Mutational analysis of an antibody Fv designed against a Flavobacteriales protein

The target is a carboxypeptidase regulatory-like domain-containing protein from a Flavobacteriales bacterium.

Target sequence: MRLVNIACLFLPYLAAAQTAEQVQLHGTVTDARSGKVVHTTVEWRDPAGALMALAPVNTDGRYALFVPADARGTLCVLAENGYADLHVPLPDLRLDARTFGIDLVLQPR

Starting Fv, numbered sequentially along each chain: VH: QVQLVQSGAEVKKPGSSVKVSCKASGGSFKYTPISWVRQAPGQGLEWMGGIDPINGTTNYAQKFQGRVTITADESTSTAYMELSSLRSEDTAVYYCARAVPVQSLDSGNRYGVLVIWGQGTTVTVSS VL: QSALTQPASVSASPGQSITISCTGTSSDIGRYNSVSWYQQHPGKAPKLLIFDNKYRASGVSHRFSGSKSGNTASLTISGLQAEDEADYYCSSNIRNNKFVFGTGTKVTVL

Structure prediction before any mutation:
Amino acid sequence: MRLVNIACLFLPYLAAAQTAEQVQLHGTVTDARSGKVVHTTVEWRDPAGALMALAPVNTDGRYALFVPADARGTLCVLAENGYADLHVPLPDLRLDARTFGIDLVLQPR
Amino acid sequence: QVQLVQSGAEVKKPGSSVKVSCKASGGSFKYTPISWVRQAPGQGLEWMGGIDPINGTTNYAQKFQGRVTITADESTSTAYMELSSLRSEDTAVYYCARAVPVQSLDSGNRYGVLVIWGQGTTVTVSS
Amino acid sequence: QSALTQPASVSASPGQSITISCTGTSSDIGRYNSVSWYQQHPGKAPKLLIFDNKYRASGVSHRFSGSKSGNTASLTISGLQAEDEADYYCSSNIRNNKFVFGTGTKVTVL
């Protein structure tokens, strides 16, 4: 997979956390049965369930999402379009990587 | 469920100031900016500005520059908006909202959208 | 900063489709601007419908769709229902990390 180094090119509007280290989460979203792309939105939610960020899945079936290095919670896909809700715990992002590949696989209802 | 709970209605005289609070509950305050939006009676929505709670960085609409001050207190999970030199045209409902970041590969844009809104605070400015 | 231009009102009968336009300058709605749409019922806070021009927020009916072409964004409501009667606002992320809202459109279901 070709990854573009975008760290210096990303200034979130409202200047979120220039002083905080950020980690890129990226991956695909697919149907568990067919293996085909699901066009939906990936959410980061904190442990209390608060919505923290949104990353739409692009036409190639990929998403990318920047989170703080100390982020906690889950990546979620709460698609009401024939799939069970998916919650994937975030790994410990402080360990050493600046990017984490996390592929999300949705279970058809 | 994340909620934003705002302070109660205010009646103010011209020339005075008002400070509205916005307390976040049921979720993390630390990582998401708070925006303030007002709506005069019978009028549309008007963005006033916002603050990033992590570093205190503020951004104000040009119209309010110099009259508005937005602050945040992470220890109490509360944002504040203070509007000074009030005039009758400042009569409005004042909303706080969390500006959730959107990160899109298709557009290449990174920006906030106002997903979670407070209940609104009515401020009436009259003599 | 000027508000984005929306029609003041749009009306249609139940079951019909309507489209609400949102027009700005090339610096306010252009290639690199992201448009969102909000619904507001009387006495209520706004609710996010569409973000990044075309993506529905979680829980928003598939009857709502968004698009952007040139300096105009559009919100389409298909299969109009009584509960769609509300005010609708576009917004755009503009230069210097700021927001601007549209003038608002009142939708009336006949």

All structures and outcomes described here are computed predictions, untested by experiment.

1. Heavy-chain T32R is paired with light-chain F51Y. Thr32 grazes target Met52, while framework Phe51 rests against target Thr41, Leu54 and Pro56. The predicted effect is weaker binding, so the starting design remains the template, the best design so far. Arg32 contacts Met52, and Tyr51 hydrogen-bonds to Thr41 but leaves Leu54. The Fv moves and loses heavy-chain bonds to target Asp70 and Leu51, which may outweigh its new light-chain bonds.

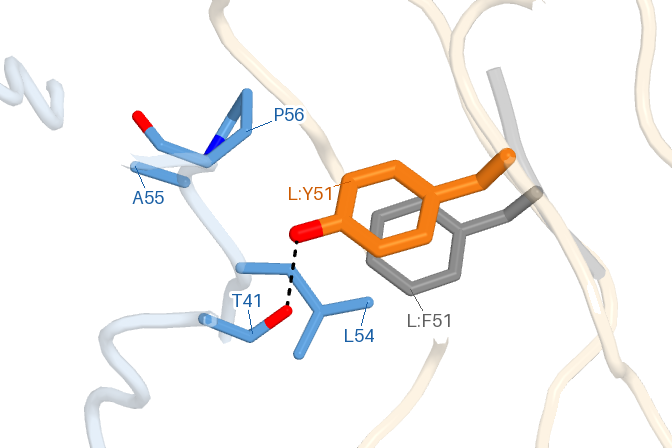
Light-chain F51Y, with the old side chain gray, the new one orange, and target Thr41, Leu54 and Pro56 blue. Only one of the repeated predictions is pictured each time, with dashes for its possible hydrogen bonds; the text follows the consensus of the predictions, so the two can differ.

2. Heavy-chain P33L and D52L join light-chain N97S and F99Y. The original residues touch the target's N-terminal segment around Tyr13 and Leu14, Asp52 only faintly. This binder is predicted to hold the target about as well as the template, which is retained. Leu33, Leu52 and Ser97 meet target Tyr13, Ala16 and Pro12, respectively, while Tyr99 finds no lasting partner. Contacts with this segment appear interchangeable.

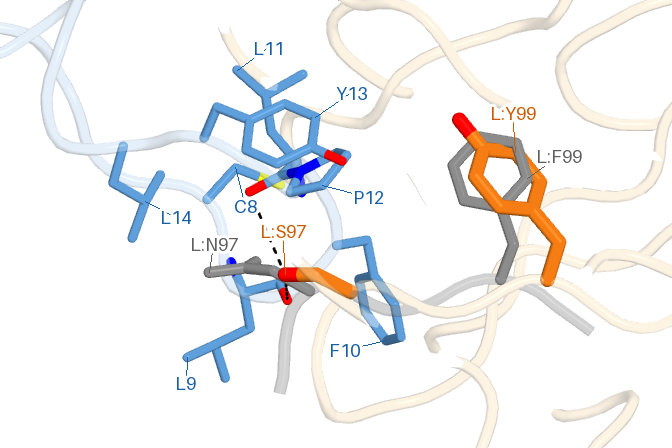
Light-chain N97S and F99Y beside target Pro12, Tyr13 and Leu14.

3. This step introduces heavy-chain D52I and R110W. Asp52 brushes target Leu14 and Ala17; Arg110, in CDR-H3, hydrogen-bonds to target Gln22 and touches Phe66. Adopting them would bring a large predicted loss of binding, and both are dropped. Ile52 disengages, while Trp110 contacts target Ile6, Leu11, Leu14 and Phe66. The Fv repositions, breaking the backbone bond between heavy-chain Pro101 and target Leu54. Accommodating the large indole may displace the loop, although neither mutation is isolated.

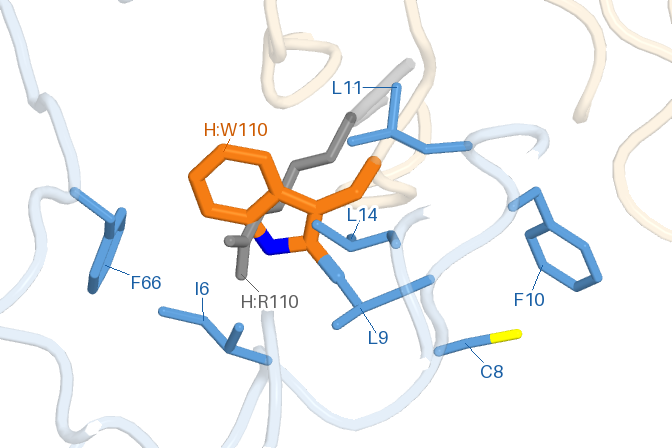
Heavy-chain R110W with target Ile6, Leu11, Leu14 and Phe66.

4. Heavy-chain Y31W and T32I alter CDR-H1. Tyr31 lies against target Met52 and Pro68 and hydrogen-bonds to Asp70, while Thr32 skims Met52. Predicted affinity stays about level, and the template stands. In an adjusted pose, Trp31 keeps both nonpolar contacts without the hydrogen bond, and Ile32 meets Met52 more fully. Added packing may offset the missing bond.

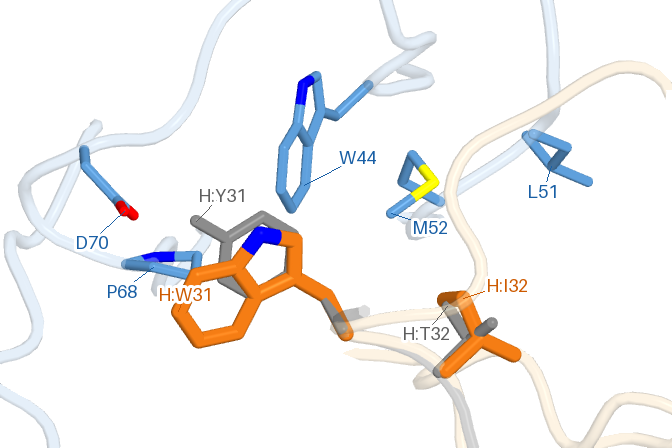
Heavy-chain Y31W and T32I near target Met52, Pro68 and Asp70.

5. Heavy-chain A99R accompanies light-chain F51L, D52Y and N97S. Phe51 covers target Thr41, Leu54 and Pro56, Asp52 just reaches Pro56, and Ala99 and Asn97 lie by target Tyr13. The expected effect is weaker binding, so none is kept. The Fv shifts, Leu51 retains only Pro56, and the other new residues make no persistent contact. Losing the broad aromatic ring at light-chain position 51 is a plausible contributor.

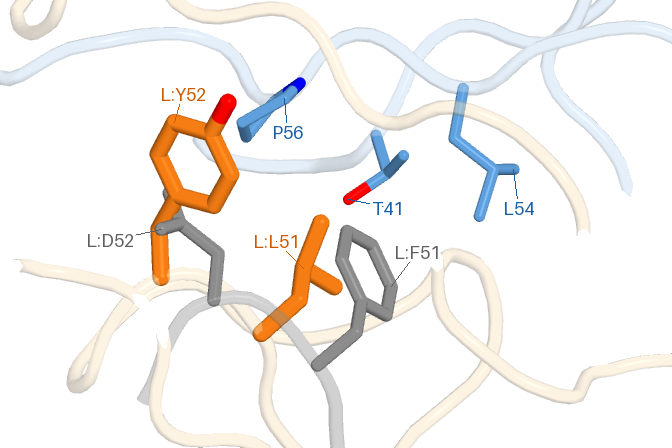
Light-chain F51L and D52Y with target Thr41, Leu54 and Pro56.

6. The mutations are heavy-chain G27P and R98F. Gly27 skirts target Asp46, Ala48 and Ala50, and Arg98 hydrogen-bonds to the backbone of target Leu51. The variant is modelled to bind about as well as the template, which stays. The pose changes, with Pro27 grazing Asp46 and Phe98 disengaged. The arginine's bond therefore seems dispensable here.

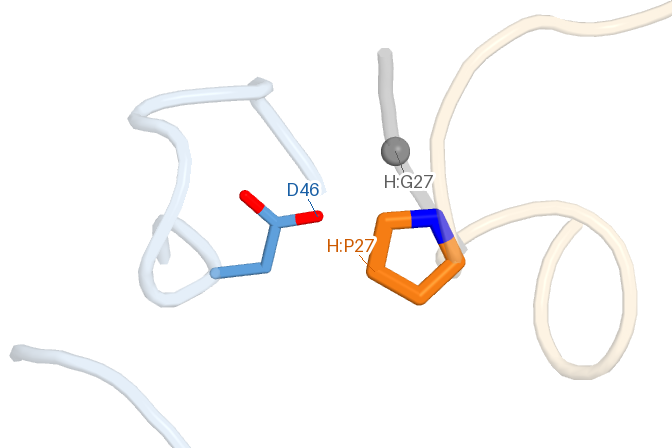
Heavy-chain G27P beside target Asp46, with the old binder overlaid on the new pose.

7. Heavy-chain Y31D and light-chain F51S replace two aromatic residues. Tyr31 contacts target Met52, Pro68 and Asp70, and Phe51 contacts target Thr41, Leu54 and Pro56. Taking on both would cause a large loss of computed binding, and they are discarded. Asp31 keeps only Met52, and Ser51 scarcely reaches Pro56. The displaced Fv also loses bonds to target Asp70, Leu51 and Gln22. Reduced nonpolar coverage probably matters, and Asp31 may repel Asp70.

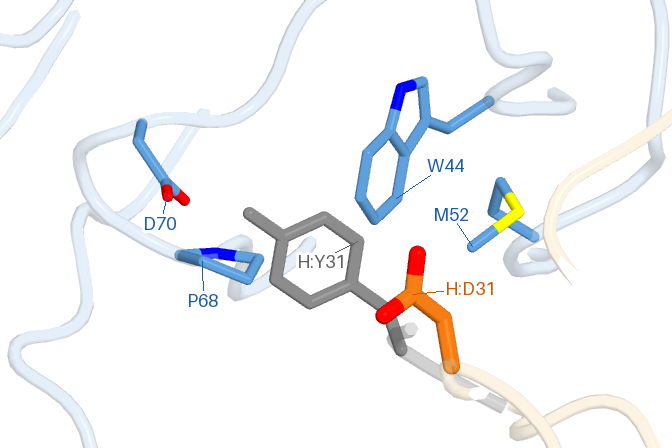
Heavy-chain Y31D with target Trp44, Met52, Pro68 and Asp70.

8. Heavy-chain D52Y, R98F and Q103I are combined with light-chain D52W. Gln103 touches target Leu65 and Phe66 and bonds to the backbones of Leu54 and Phe66. Arg98 bonds to target Leu51, and both aspartates make marginal contact. Predicted affinity falls sharply, leaving the template unchanged. Ile103 keeps its packing and the Leu54 bond; Tyr52 meets target Ala16 and Ala17, and Trp52 meets target Pro56. Hydrogen bonds to target Phe66, Leu51 and Gln22 disappear, but the contacts single out no cause.

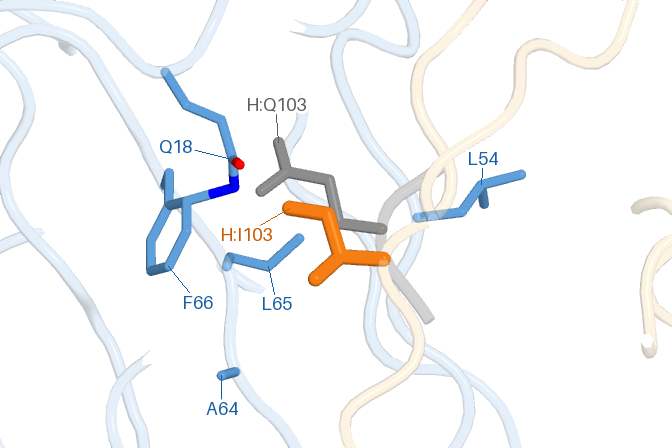
Heavy-chain Q103I with target Leu54, Ala64, Leu65 and Phe66.

9. This step makes heavy-chain D52I, R110S and V115T, plus light-chain Y55H. Arg110 engages target Gln22 and Phe66, Val115 touches target Leu51, Tyr55 touches target Pro56, and Asp52 is peripheral. Binding is predicted to be neither clearly stronger nor weaker, and the template is kept. Thr115 and His55 preserve their contacts, Ile52 meets target Pro12, Tyr13 and Ala15, and Ser110 brushes target Leu9 and Phe10. Arg110 thus appears replaceable, and tolerance of D52I points toward R110W as the problem in step 3.

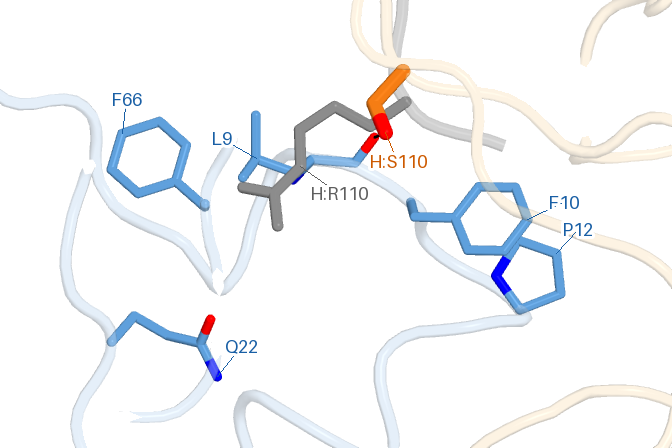
Heavy-chain R110S near target Leu9, Phe10, Gln22 and Phe66.

10. Heavy-chain S107T and R110Y both lie in CDR-H3. Ser107 has no regular partner, while Arg110 contacts target Gln22 and Phe66. This binder is predicted to hold the target better than the template, and replaces it. Tyr110 rests on target Phe10, Thr107 remains unengaged, and light-chain Asp52 settles against target Pro56. Aromatic packing by a ring smaller than tryptophan's may explain the gain, although the two mutations are not tested separately.

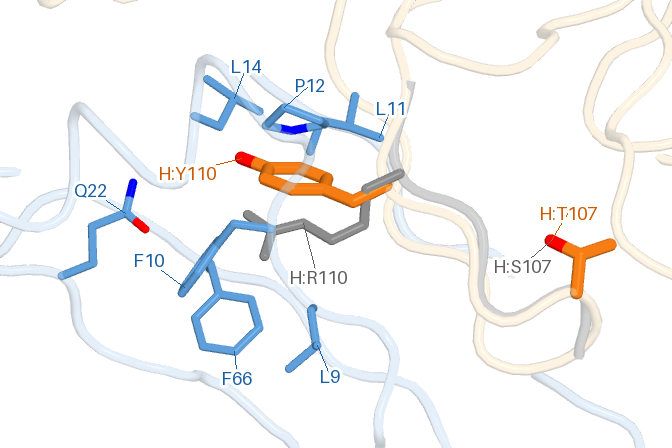
Heavy-chain R110Y and S107T with target Phe10, Gln22 and Phe66.

11. Heavy-chain V100W and N109W are made on the new template. Val100 sits against target Leu51, Ala53 and Leu54, whereas Asn109 makes no lasting contact. Adopting them would mean a large predicted loss of binding, and neither is retained. The complex cannot be modelled reliably, so the new contacts are unknown. Tryptophan may be too large for the space that valine fills.

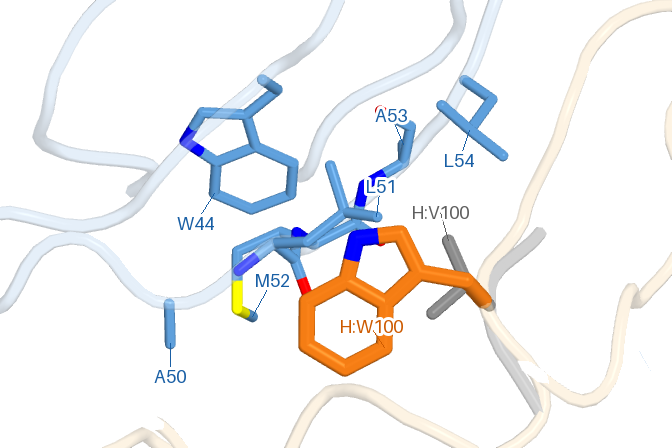
Heavy-chain V100W, overlaid on the template's pose, with target Leu51, Ala53 and Leu54.

12. Heavy-chain N55R, P101K and N109R come with light-chain N97D. Pro101 shares a backbone hydrogen bond with target Leu54. Asn55 grazes target Ala16, Asn97 grazes target Leu11 and Pro12, and Asn109 is unengaged. Computed affinity falls steeply, and the template stands. The new residues make faint contact at most, and in the altered pose both heavy-chain Lys101 and Gln103 lack the bond to Leu54. Proline may hold CDR-H3 in the shape needed to pair with this target strand.

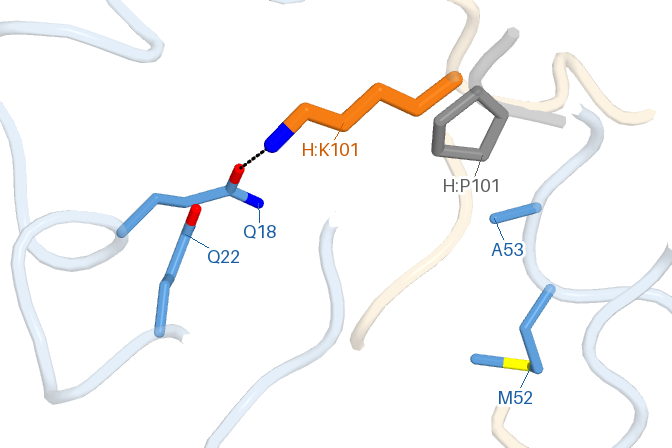
Heavy-chain P101K near target Gln18, Gln22, Met52 and Ala53.

13. Heavy-chain V115T is paired with light-chain N96L. Val115 contacts target Leu51, and Asn96 has no consistent partner. The expected effect on binding is negligible, so the template is unchanged. The Fv shifts, Thr115 only skims Leu51, and Leu96 stays unengaged. As in step 9, a polar side chain of similar size seems tolerable at position 115.

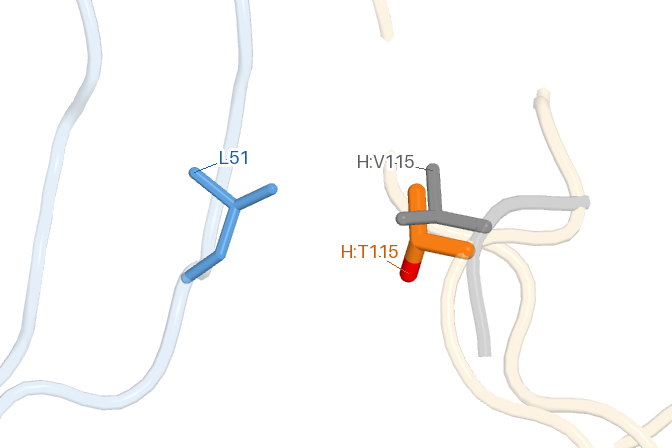
Heavy-chain V115T beside target Leu51.

14. Heavy-chain S28T, P33A and Q103F join light-chain R95G. Ser28 bonds through its backbone to target Asp46 and touches Met52. Gln103 bonds to target Leu54 and lies against Ala64, Leu65 and Phe66. Pro33 brushes target Tyr13, and Arg95 has no stable partner. This binder is predicted to hold the target better, and becomes the template. Thr28 adds a hydrogen bond to Asp46, and Phe103 covers Ala64 and Phe66 without the Leu54 bond; Ala33 and Gly95 are unengaged. In the shifted pose, heavy-chain Asp106 bonds to target Asn58, heavy-chain Ile116 meets target Leu51, and light-chain Arg56 bonds to target Thr41, though some packing at target Pro56 and Asn58 is lost. Aromatic packing and the added bonds may both help, but no single mutation can be credited.

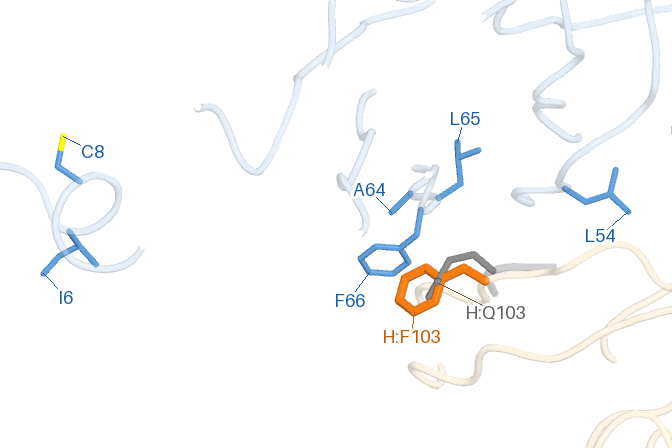
Heavy-chain Q103F with target Leu54, Ala64, Leu65 and Phe66.

The best design overall carries heavy-chain S28T, P33A, Q103F, S107T and R110Y with light-chain R95G. It is predicted to bind better than the starting Fv, and its interface is modelled with confidence.

Final sequence: VH: QVQLVQSGAEVKKPGSSVKVSCKASGGTFKYTAISWVRQAPGQGLEWMGGIDPINGTTNYAQKFQGRVTITADESTSTAYMELSSLRSEDTAVYYCARAVPVFSLDTGNYYGVLVIWGQGTTVTVSS VL: QSALTQPASVSASPGQSITISCTGTSSDIGRYNSVSWYQQHPGKAPKLLIFDNKYRASGVSHRFSGSKSGNTASLTISGLQAEDEADYYCSSNIGNNKFVFGTGTKVTVL

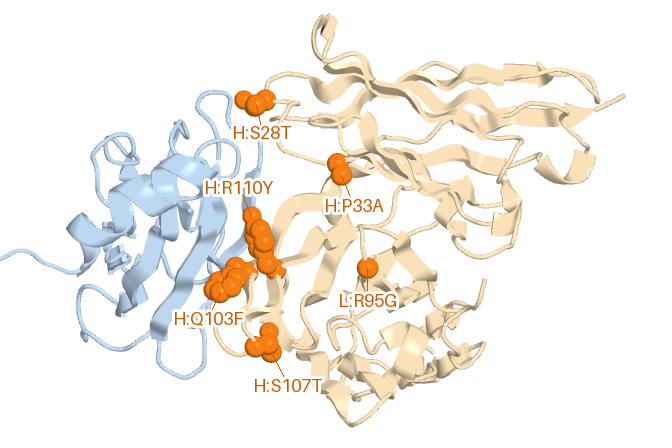
The final complex, with the target pale blue, the binder pale orange and side chains that differ from the start as orange spheres.

The predictions favor an interface built on CDR-H3 lying along the target's strands. Heavy-chain Val100, Pro101 and Val102 supply compact nonpolar side chains for target Leu51, Ala53 and Leu54, with Pro101 also pairing with the Leu54 backbone. The larger hydrophobic heavy-chain Phe103 and Leu105 cover the target strand from Arg62 to Phe66. Aromatic residues are favored on either side: tyrosine or tryptophan at heavy-chain 31 for target Met52 and Pro68, and phenylalanine at light-chain 51 for target Thr41, Leu54 and Pro56. Polar heavy-chain Thr28 and Asp106 suit target Asp46 and Asn58. Tyrosine at heavy-chain 110 accompanies a predicted gain, although its contact with target Phe10 is not part of the final interface.

The predictions disfavor variants with tryptophan at heavy-chain 100 or 110, lysine at 101, isoleucine at 103 or aspartate at 31, and those with tyrosine, leucine or serine at light-chain 51. Each of these appears only alongside other mutations, so its individual cost remains an inference.